Target, a winged helix-turn-helix domain-containing protein from Nocardioides: MDGVDPFDGHVWTLASGGDGILEVNAVRFDPATCRVWVDLEERPRLPPKQARMLGYLMANAGRVVSREELMLRVWRHRTWTSTKTVDVHVQWLRRSLGDTAEPRRFLTTVWGRGYRFELGTAPTTATAP

Starting binder, a 63-residue miniprotein: PSRKEAIKLFQELMEMIDDSELEEFLIETGDETSDFDLDNLEDFMRFIRLLLKFILRKRRRRR

In silico complex, binder last:
């Protein structure tokens, strides 16, 4: 029974079926309970908005997600006219994940486009520069 | 203060800082802001006031 080491940089698709647990890069996240693990160590449970945003970003890992898309999917309200609240919540989420220094491990700002959850590819553990 | 006016001010202030400065602000104010609900107008206005104070301090350093 071969285990998959989360630090091997494996790529996960959306969780299917009943457990719904997402694993991308060194992050494991359970949307049903808002519990999160980084580097196999559990961190404080995420507040609901951060949890929803993390789940969406991890389910779309590797893709740049615009602030407008995050507003629609996470806030579910179209009445906000400023997407800058997304920026605040990304910084809060970064702190929750311990992703507080450049270069970011998990949540990258893609200037002029939005945010991306990094896949943490397997090549980075072998010989990557 | 209406929610529309607060949103406009928030947007203007956020355009004055980059991601690094926002992170710095949130670290400095984490004791106060970590439990804010930005959908709540009172919390939002408090957040805006703290952000403004931070920006004014940063501008003084640029002089």
């Amino acid at each position: 029974m071969d285990g998959v080491d989360p630090f091997d940089g494996h790529v996960w698709t959306l969780a299917s079926g009943g457990d719904g647990i997402l694993e991308v890069n060194a992050v494991r996240f359970d949307p049903a309970t808002c519990r999160v693990w980084v580097d196999l160590e559990e961190r404080p449970r995420l507040p609901p908005k951060q949890a929803r945003m993390l789940g969406y970003l991890m389910a779309n890992a590797g893709r740049v997600v615009s602030r407008e898309e995050l507003m629609l999917r996470v806030w579910r309200h179209r009445t906000w006219t400023s997407t800058k609240t997304v920026d605040v919540h990304v910084q809060w989420l970064r702190r929750s994940l311990g992703d507080t220094a450049e270069p970011r491990r998990f949540l990258t700002t893609v200037w002029g486009r939005g945010y991306r959850f990094e896949l943490g590819t397997a090549p980075t553990t072998a010989t990557a520069p | 203060p209406s929610r529309k006016e607060a949103i406009k001010l928030f947007q203007e202030l956020m355009e004055m800082i980059d991601d690094s400065e926002l992170e710095e602000f949130l670290i400095e104010t984490g004791d106060e802001t970590s439990d804010f609900d930005l959908d709540n107008l009172e919390d939002f206005m408090r957040f805006i006031r703290l952000l403004l104070k931070f920006i004014l301090r940063k501008r003084r350093r640029r002089r």

The site is a largely helical face of the target, where Trp80, Val88 and Trp92 offer nonpolar surface and Lys49, Lys84, Arg95 and Arg104 supply positive charge. The binder meets it with three helices and a loop. Every structure and outcome here comes from computation, and none has been checked by experiment. Each variant makes replacements in the incumbent, the best binder so far, and is compared with it.

What happens with Ile7Pro, Leu38Tyr and Asp39Glu? Predicted binding is far weaker, and the variant has no reliable placement on the target. The binder's Ile7 lay against the target's Trp80 and Thr81, Leu38 against Val88, His89 and Trp92, and Asp39 formed a salt bridge with Lys49. Proline may disrupt the first helix and tyrosine may crowd the interface, but their effects cannot be separated.

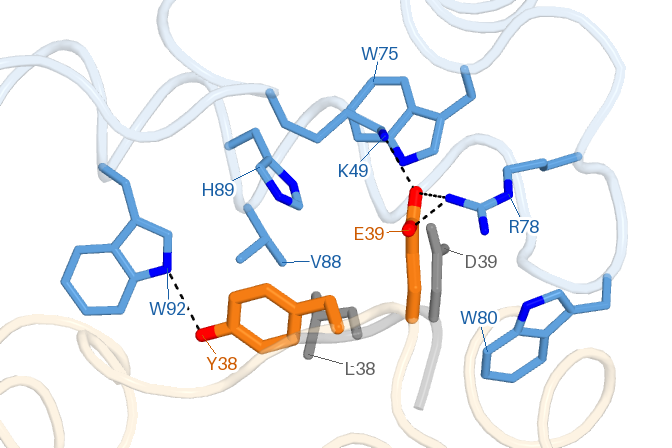
Leu38Tyr and Asp39Glu near the target's Lys49, Trp80, Val88, His89 and Trp92, with old side chains gray, new ones orange and target residues blue. The close-ups each come from a single predicted structure, whose polar contacts are dashed; a bond that most other predictions lack is treated as absent in the text.

How does Phe47Ser fare? Computed binding drops sharply, leaving the binding position uncertain. From the binder's third helix, Phe47 rested on the target's Val88 and Trp92. A small polar serine probably cannot cover that nonpolar patch, and losing the ring may also loosen the binder's own core.

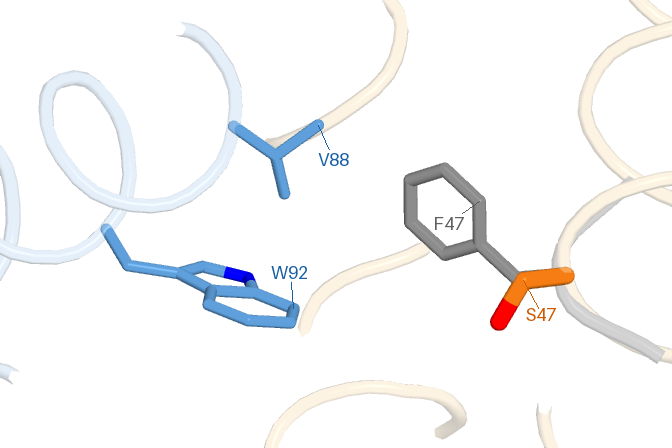
Phe47Ser, overlaid on the incumbent's pose, with the target's Val88 and Trp92.

What about Arg3Met, Glu15Tyr and Leu22Tyr? The variant scores far below the incumbent, with no dependable docked structure. The binder's Arg3 leaned on the target's Trp80, Glu15 grazed Lys84, and Leu22 fitted against Asp87, Val88 and Gln91. Tyrosine could be too bulky at 22, though the other replacements may share the blame.

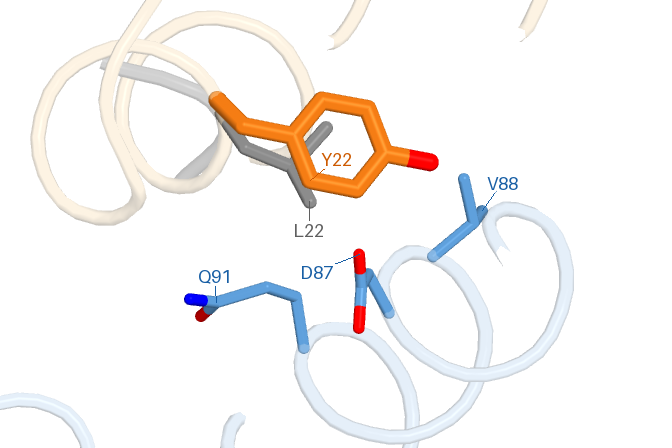
Leu22Tyr, overlaid on the incumbent's pose, with the target's Asp87, Val88 and Gln91.

What if Glu15Tyr comes with Leu22Ala and Phe44Gly? This combination is expected to hurt greatly, and its position on the target is unresolved. Alanine shortens the binder's reach toward the target's Val88, while glycine removes a ring that touched Trp80 and tends to destabilize helices. Lost packing is a plausible cause, but Glu15Tyr cannot be cleared.

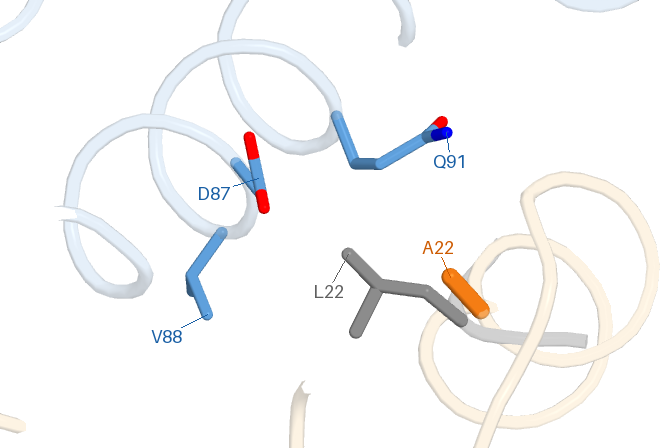
Leu22Ala, overlaid on the incumbent's pose, with the target's Asp87, Val88 and Gln91.

What does Ser34Gln do? Predicted binding is much stronger, and this variant becomes the incumbent. On the binder's second helix, serine only brushed the target's Arg95, and glutamine now brushes Pro47 and Gln50. Its longer side chain can both donate and accept hydrogen bonds, which may suit this polar edge, but such faint contacts do not explain so large a gain.

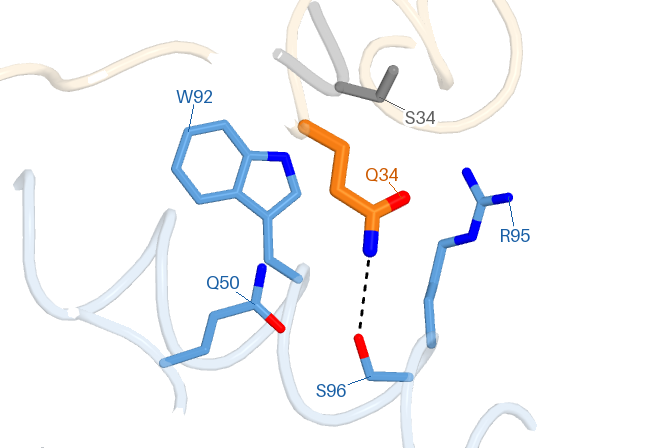
Ser34Gln with the target's Gln50, Trp92, Arg95 and Ser96.

How do Arg3Trp, Leu22Ile and Gln34Ala compare? Computed binding goes down steeply, and no convincing complex emerges. Alanine discards the glutamine just gained, tryptophan puts a bulky ring where the binder met the target's Trp80, and isoleucine reshapes the side chain facing Val88. Any of these could contribute.

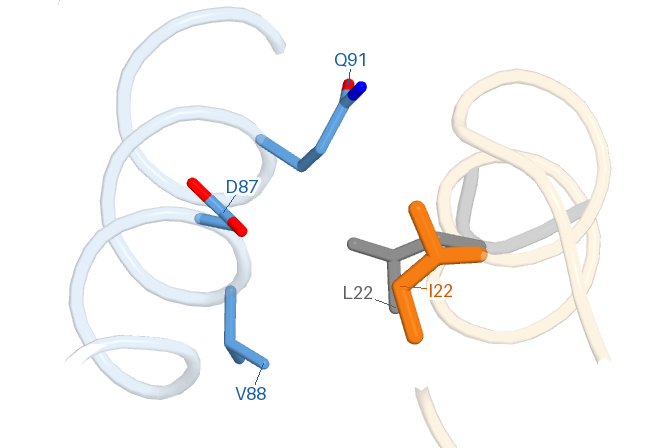
Leu22Ile, overlaid on the incumbent's pose, with the target's Asp87, Val88 and Gln91.

What follows from Lys4Glu, Ile27Met and Asp39Ser? Predicted binding is much weaker. The binder's loop gives up the salt bridge from Asp39 to the target's Lys49, and Ser39 makes a backbone hydrogen bond to Trp80 instead. Met27 only skims the target's Arg95, where isoleucine sat firmly, and neither residue at binder position 4 makes a lasting contact. The lost charge pair and looser packing are both reasonable suspects.

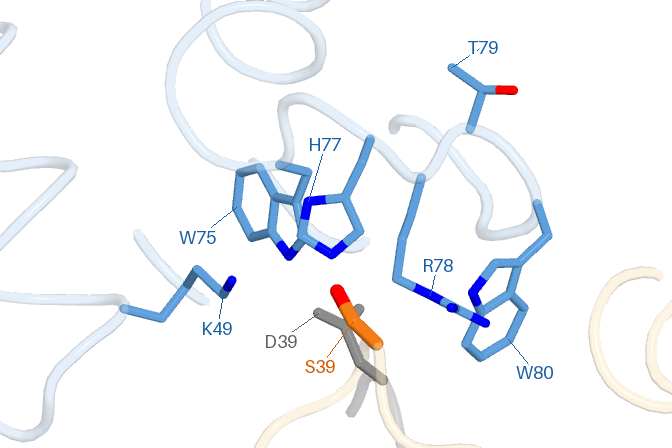
Asp39Ser with the target's Lys49, Trp75 and Trp80.

Where do Phe10Asn, Gln11Trp and Ile27Gly lead? They score well below the incumbent, without a trustworthy binding position. The binder's Phe10 covered the target's Lys84, Thr85 and Val88, a surface that small, polar asparagine probably suits poorly. Tryptophan also adds bulk where Gln11 met the target's Ser82, and glycine removes the side chain that lay along Arg95.

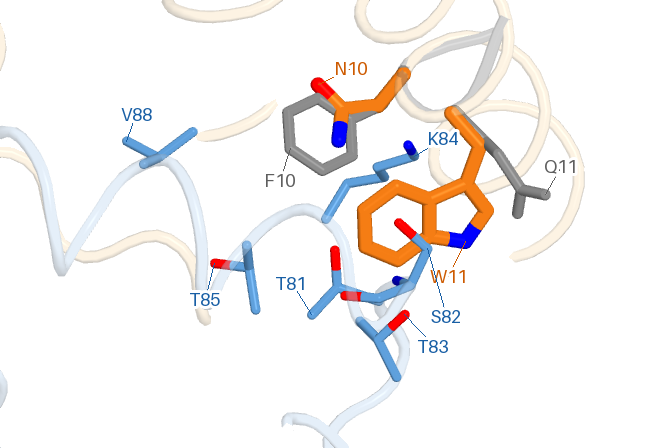
Phe10Asn and Gln11Trp, overlaid on the incumbent's pose, with the target's Ser82, Lys84, Thr85 and Val88.

What is the effect of Asp19Tyr, Ile27Trp and Asp39Met? They are expected to hurt badly, and the variant cannot be placed with confidence. The binder's Asp19 had only glancing contact with the target's Gln91, Thr109 and Trp111. Methionine cannot form a salt bridge with the target's Lys49, and tryptophan may fit awkwardly beside Arg95. Removing acidic residues may also weaken attraction to this positively charged site.

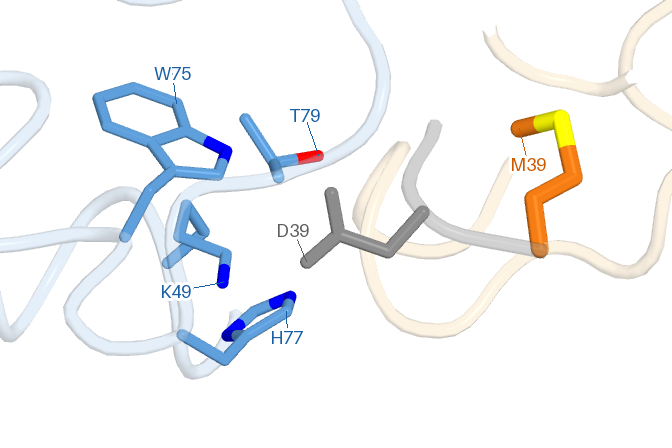
Asp39Met, overlaid on the incumbent's pose, with the target's Lys49 and Trp75.

How about Phe10Ile, Leu26Val and Ile27Ser? Computed binding falls a long way, and the docking is again uncertain. Every replacement shrinks a contacting side chain: the binder's Phe10 reached the target's Val88, Leu26 met Gln91 and Trp92, and Ile27 met Arg95. Positions 10 and 26 stay hydrophobic, so they may simply fill too little space, though serine at 27 could also be responsible.

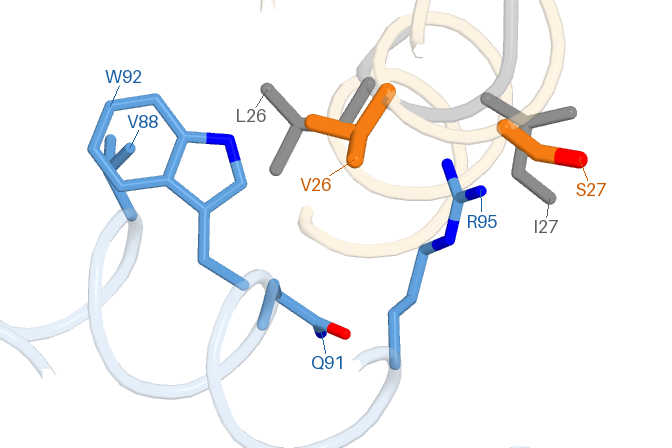
Leu26Val and Ile27Ser, overlaid on the incumbent's pose, with the target's Val88, Gln91, Trp92 and Arg95.

What does Ile27Tyr do by itself? Predicted binding is weaker. Tyrosine makes only slight contact with the target's Arg95, against which isoleucine packed. Elsewhere, the binder's Asp31 gains a salt bridge to Arg95 and Gln34 settles against the target's Trp92, but these do not compensate. Isoleucine's compact, branched shape seems to suit this spot better than a large ring.

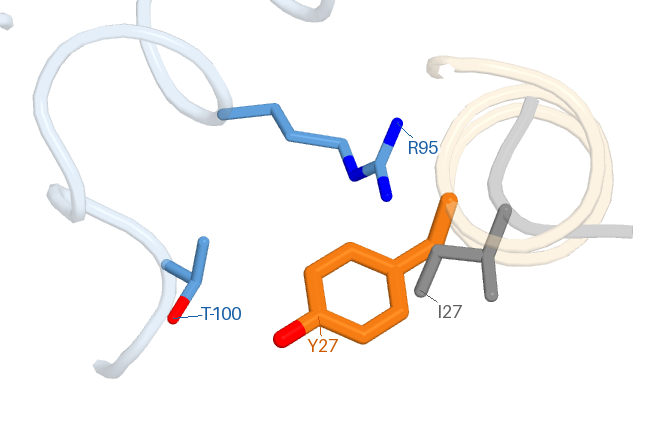
Ile27Tyr with the target's Arg95 and Thr100.

What comes of Ile7Met, Glu15Ser and Leu26Ile? The variant scores above the incumbent and takes its place. The binder's Ile26 keeps leucine's packing against the target's Gln91 and Trp92, but loses the backbone hydrogen bond to Arg95. Met7 only grazes Ser82 instead of lying on Trp80 and Thr81, and Ser15 lets go of Lys84.

Since the replaced residues lose contacts, the benefit may lie elsewhere. The binder's Glu23 now packs against the target's Gln91 and Asp31 pairs with Arg95, although Asp19 comes close to the like-charged Asp87. No single replacement can be credited.

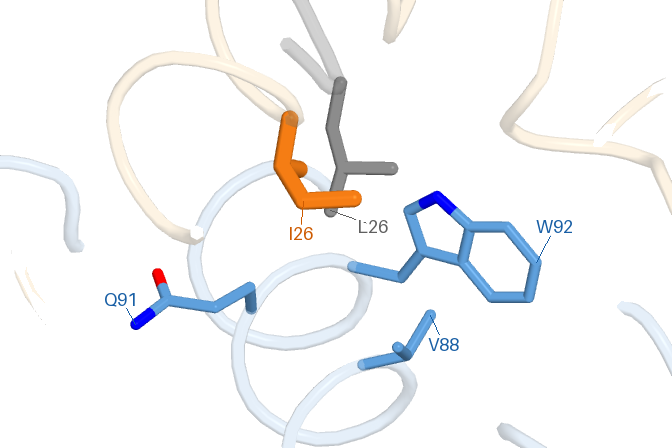
Leu26Ile with the target's Val88, Gln91 and Trp92.

How do Gln11Ser, Met14Trp and Leu38Ile perform? Predicted binding is far weaker, with no reliable arrangement of the complex. The binder's Gln11 touched the target's Ser82, Met14 lay across Lys84 and Val88, and Leu38 sat against His89 and Trp92. Rigid tryptophan may not fit where flexible methionine did, and isoleucine's branch near the backbone may disturb the loop's fit.

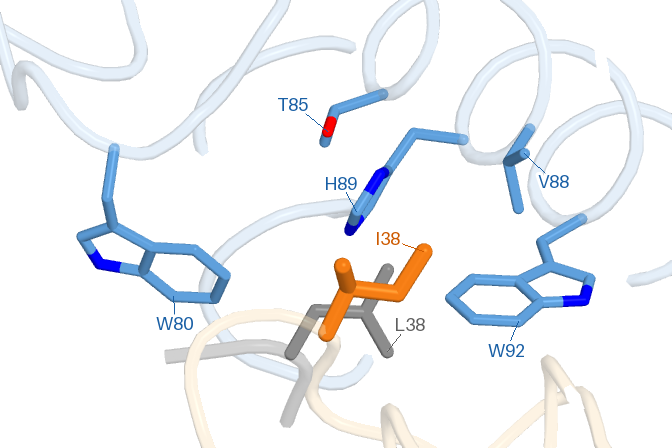
Leu38Ile with the target's Trp80, Val88, His89 and Trp92.

What happens with Lys4Glu, Leu22Val and Glu23Asp? Computed binding goes down markedly. The binder's Lys4, which touches the target's Trp80 in this incumbent, loses that contact as glutamate. Val22 no longer reaches Asp87 or Val88 and hardly meets Gln91. Asp23 hydrogen bonds to Gln91 but lacks glutamate's salt bridge to Arg104. The binder's Gln34 also loses hydrogen bonds to the target's Gln50 and the Trp92 backbone, along with its packing on Trp92, suggesting a wider shift of the second helix.

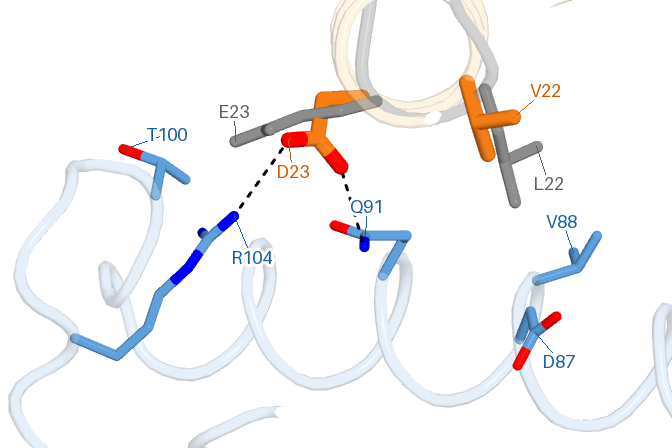
Glu23Asp and Leu22Val with the target's Asp87, Val88, Gln91 and Arg104.

What do Gln11Asp, Asp35Gln and Phe36Met bring? They are expected to help, and the variant becomes the incumbent. Where the binder's Gln11 simply rested against the target's Ser82, Asp11 hydrogen bonds to it and packs against Lys84, whose charge may favor an acidic neighbor. The binder's Met7 also gains contact with the target's Thr81. In the loop, position 35 still just brushes Pro47, and Met36 touches Trp92 less than phenylalanine did. Asp11 is the likeliest contributor, but it is not tested alone.

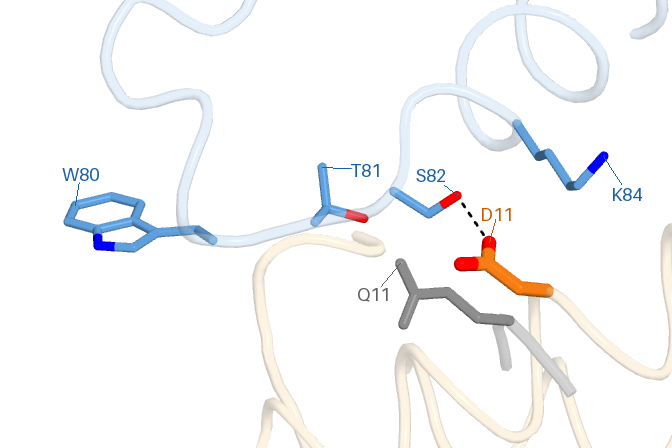
Gln11Asp with the target's Trp80, Thr81, Ser82 and Lys84.

How do Glu23Gly, Asp31Glu and Arg63Gln fare? Computed binding is essentially unchanged, so the incumbent stays. Gly23 gives up the salt bridge to the target's Arg104 and most contact with Gln91. Glu31 keeps the bridge to Arg95 and adds packing, while binder position 63 has no lasting contact either way. The binder's Asp19 gains hydrogen bonds to the target's Gln91 and a salt bridge to Arg94, so gains might be offsetting losses.

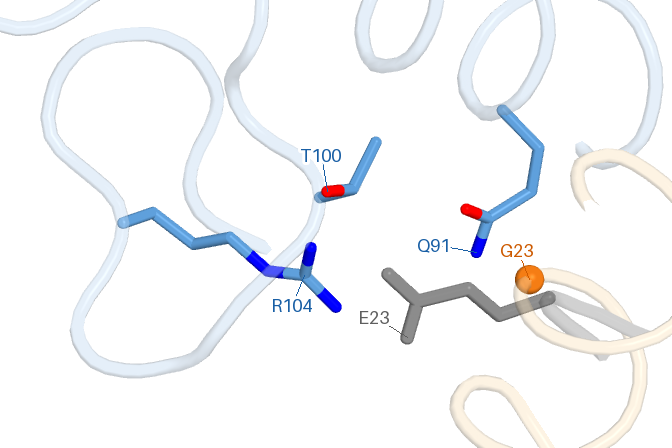
Glu23Gly with the target's Gln91, Thr100 and Arg104.

And Glu23Gly alone? It scores about level with the incumbent, which is retained. The same contacts with the target's Arg104 and Gln91 fall away, this time without accompanying replacements. The salt bridge therefore appears to add little, perhaps because water competes for these charges. Its loss is also unlikely to explain the earlier drop in the variant containing Glu23Asp.

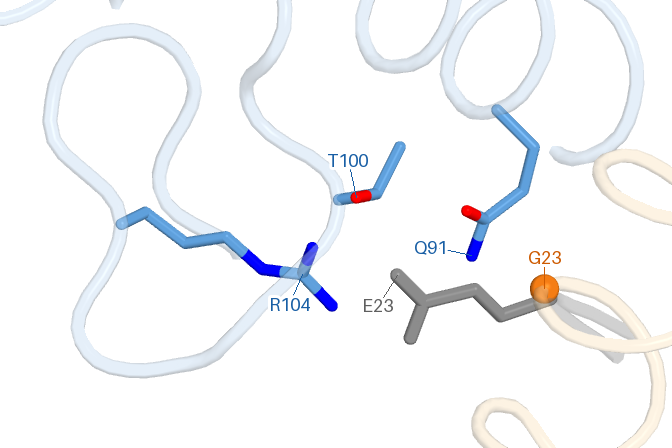
Glu23Gly on its own, with the target's Gln91, Thr100 and Arg104.

The best design overall carries Ile7Met, Gln11Asp, Glu15Ser, Leu26Ile, Ser34Gln, Asp35Gln and Phe36Met. Its predicted binding is far stronger than the starting binder's, and its interface is modelled with confidence.

Final binder: PSRKEAMKLFDELMSMIDDSELEEFIIETGDETQQMDLDNLEDFMRFIRLLLKFILRKRRRRR

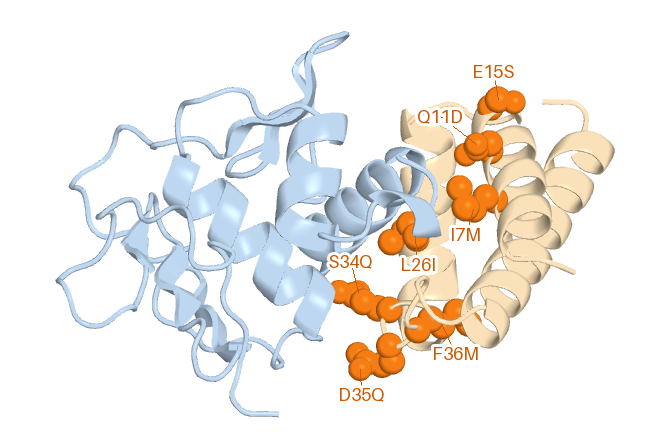
The whole final complex, with the target pale blue, the binder pale orange and side chains that differ from the start as orange spheres.

The predictions favor a closely fitted hydrophobic cover over the target's Val88 and Trp92, supplied by the binder's Phe10, Met14, Leu22, Ile26, Leu38 and Phe47. The evidence is most direct for Phe47, where serine alone is very costly. Every variant changing position 10, 14, 22 or 38 also scores far lower, though always with other replacements present. At the edge, the binder's Arg3 and Met7 rest on the target's Trp80.

Around this patch, the predictions favor polar side chains with suitable reach. The binder's Gln34 is the clearest gain, and in the final model it packs against the target's Trp92 and hydrogen bonds to Gln50, Arg95, Ser96 and the Trp92 backbone. Acidic binder residues suit the rim, with Asp11 at the target's Ser82 and Lys84, Asp31 at Arg95 and Asp39 at Lys49, although none is tested in isolation and Glu23 appears dispensable. The computed results argue for keeping isoleucine at binder position 27, and against shrinking the central hydrophobic side chains, crowding them with larger rings or removing the charge at 39.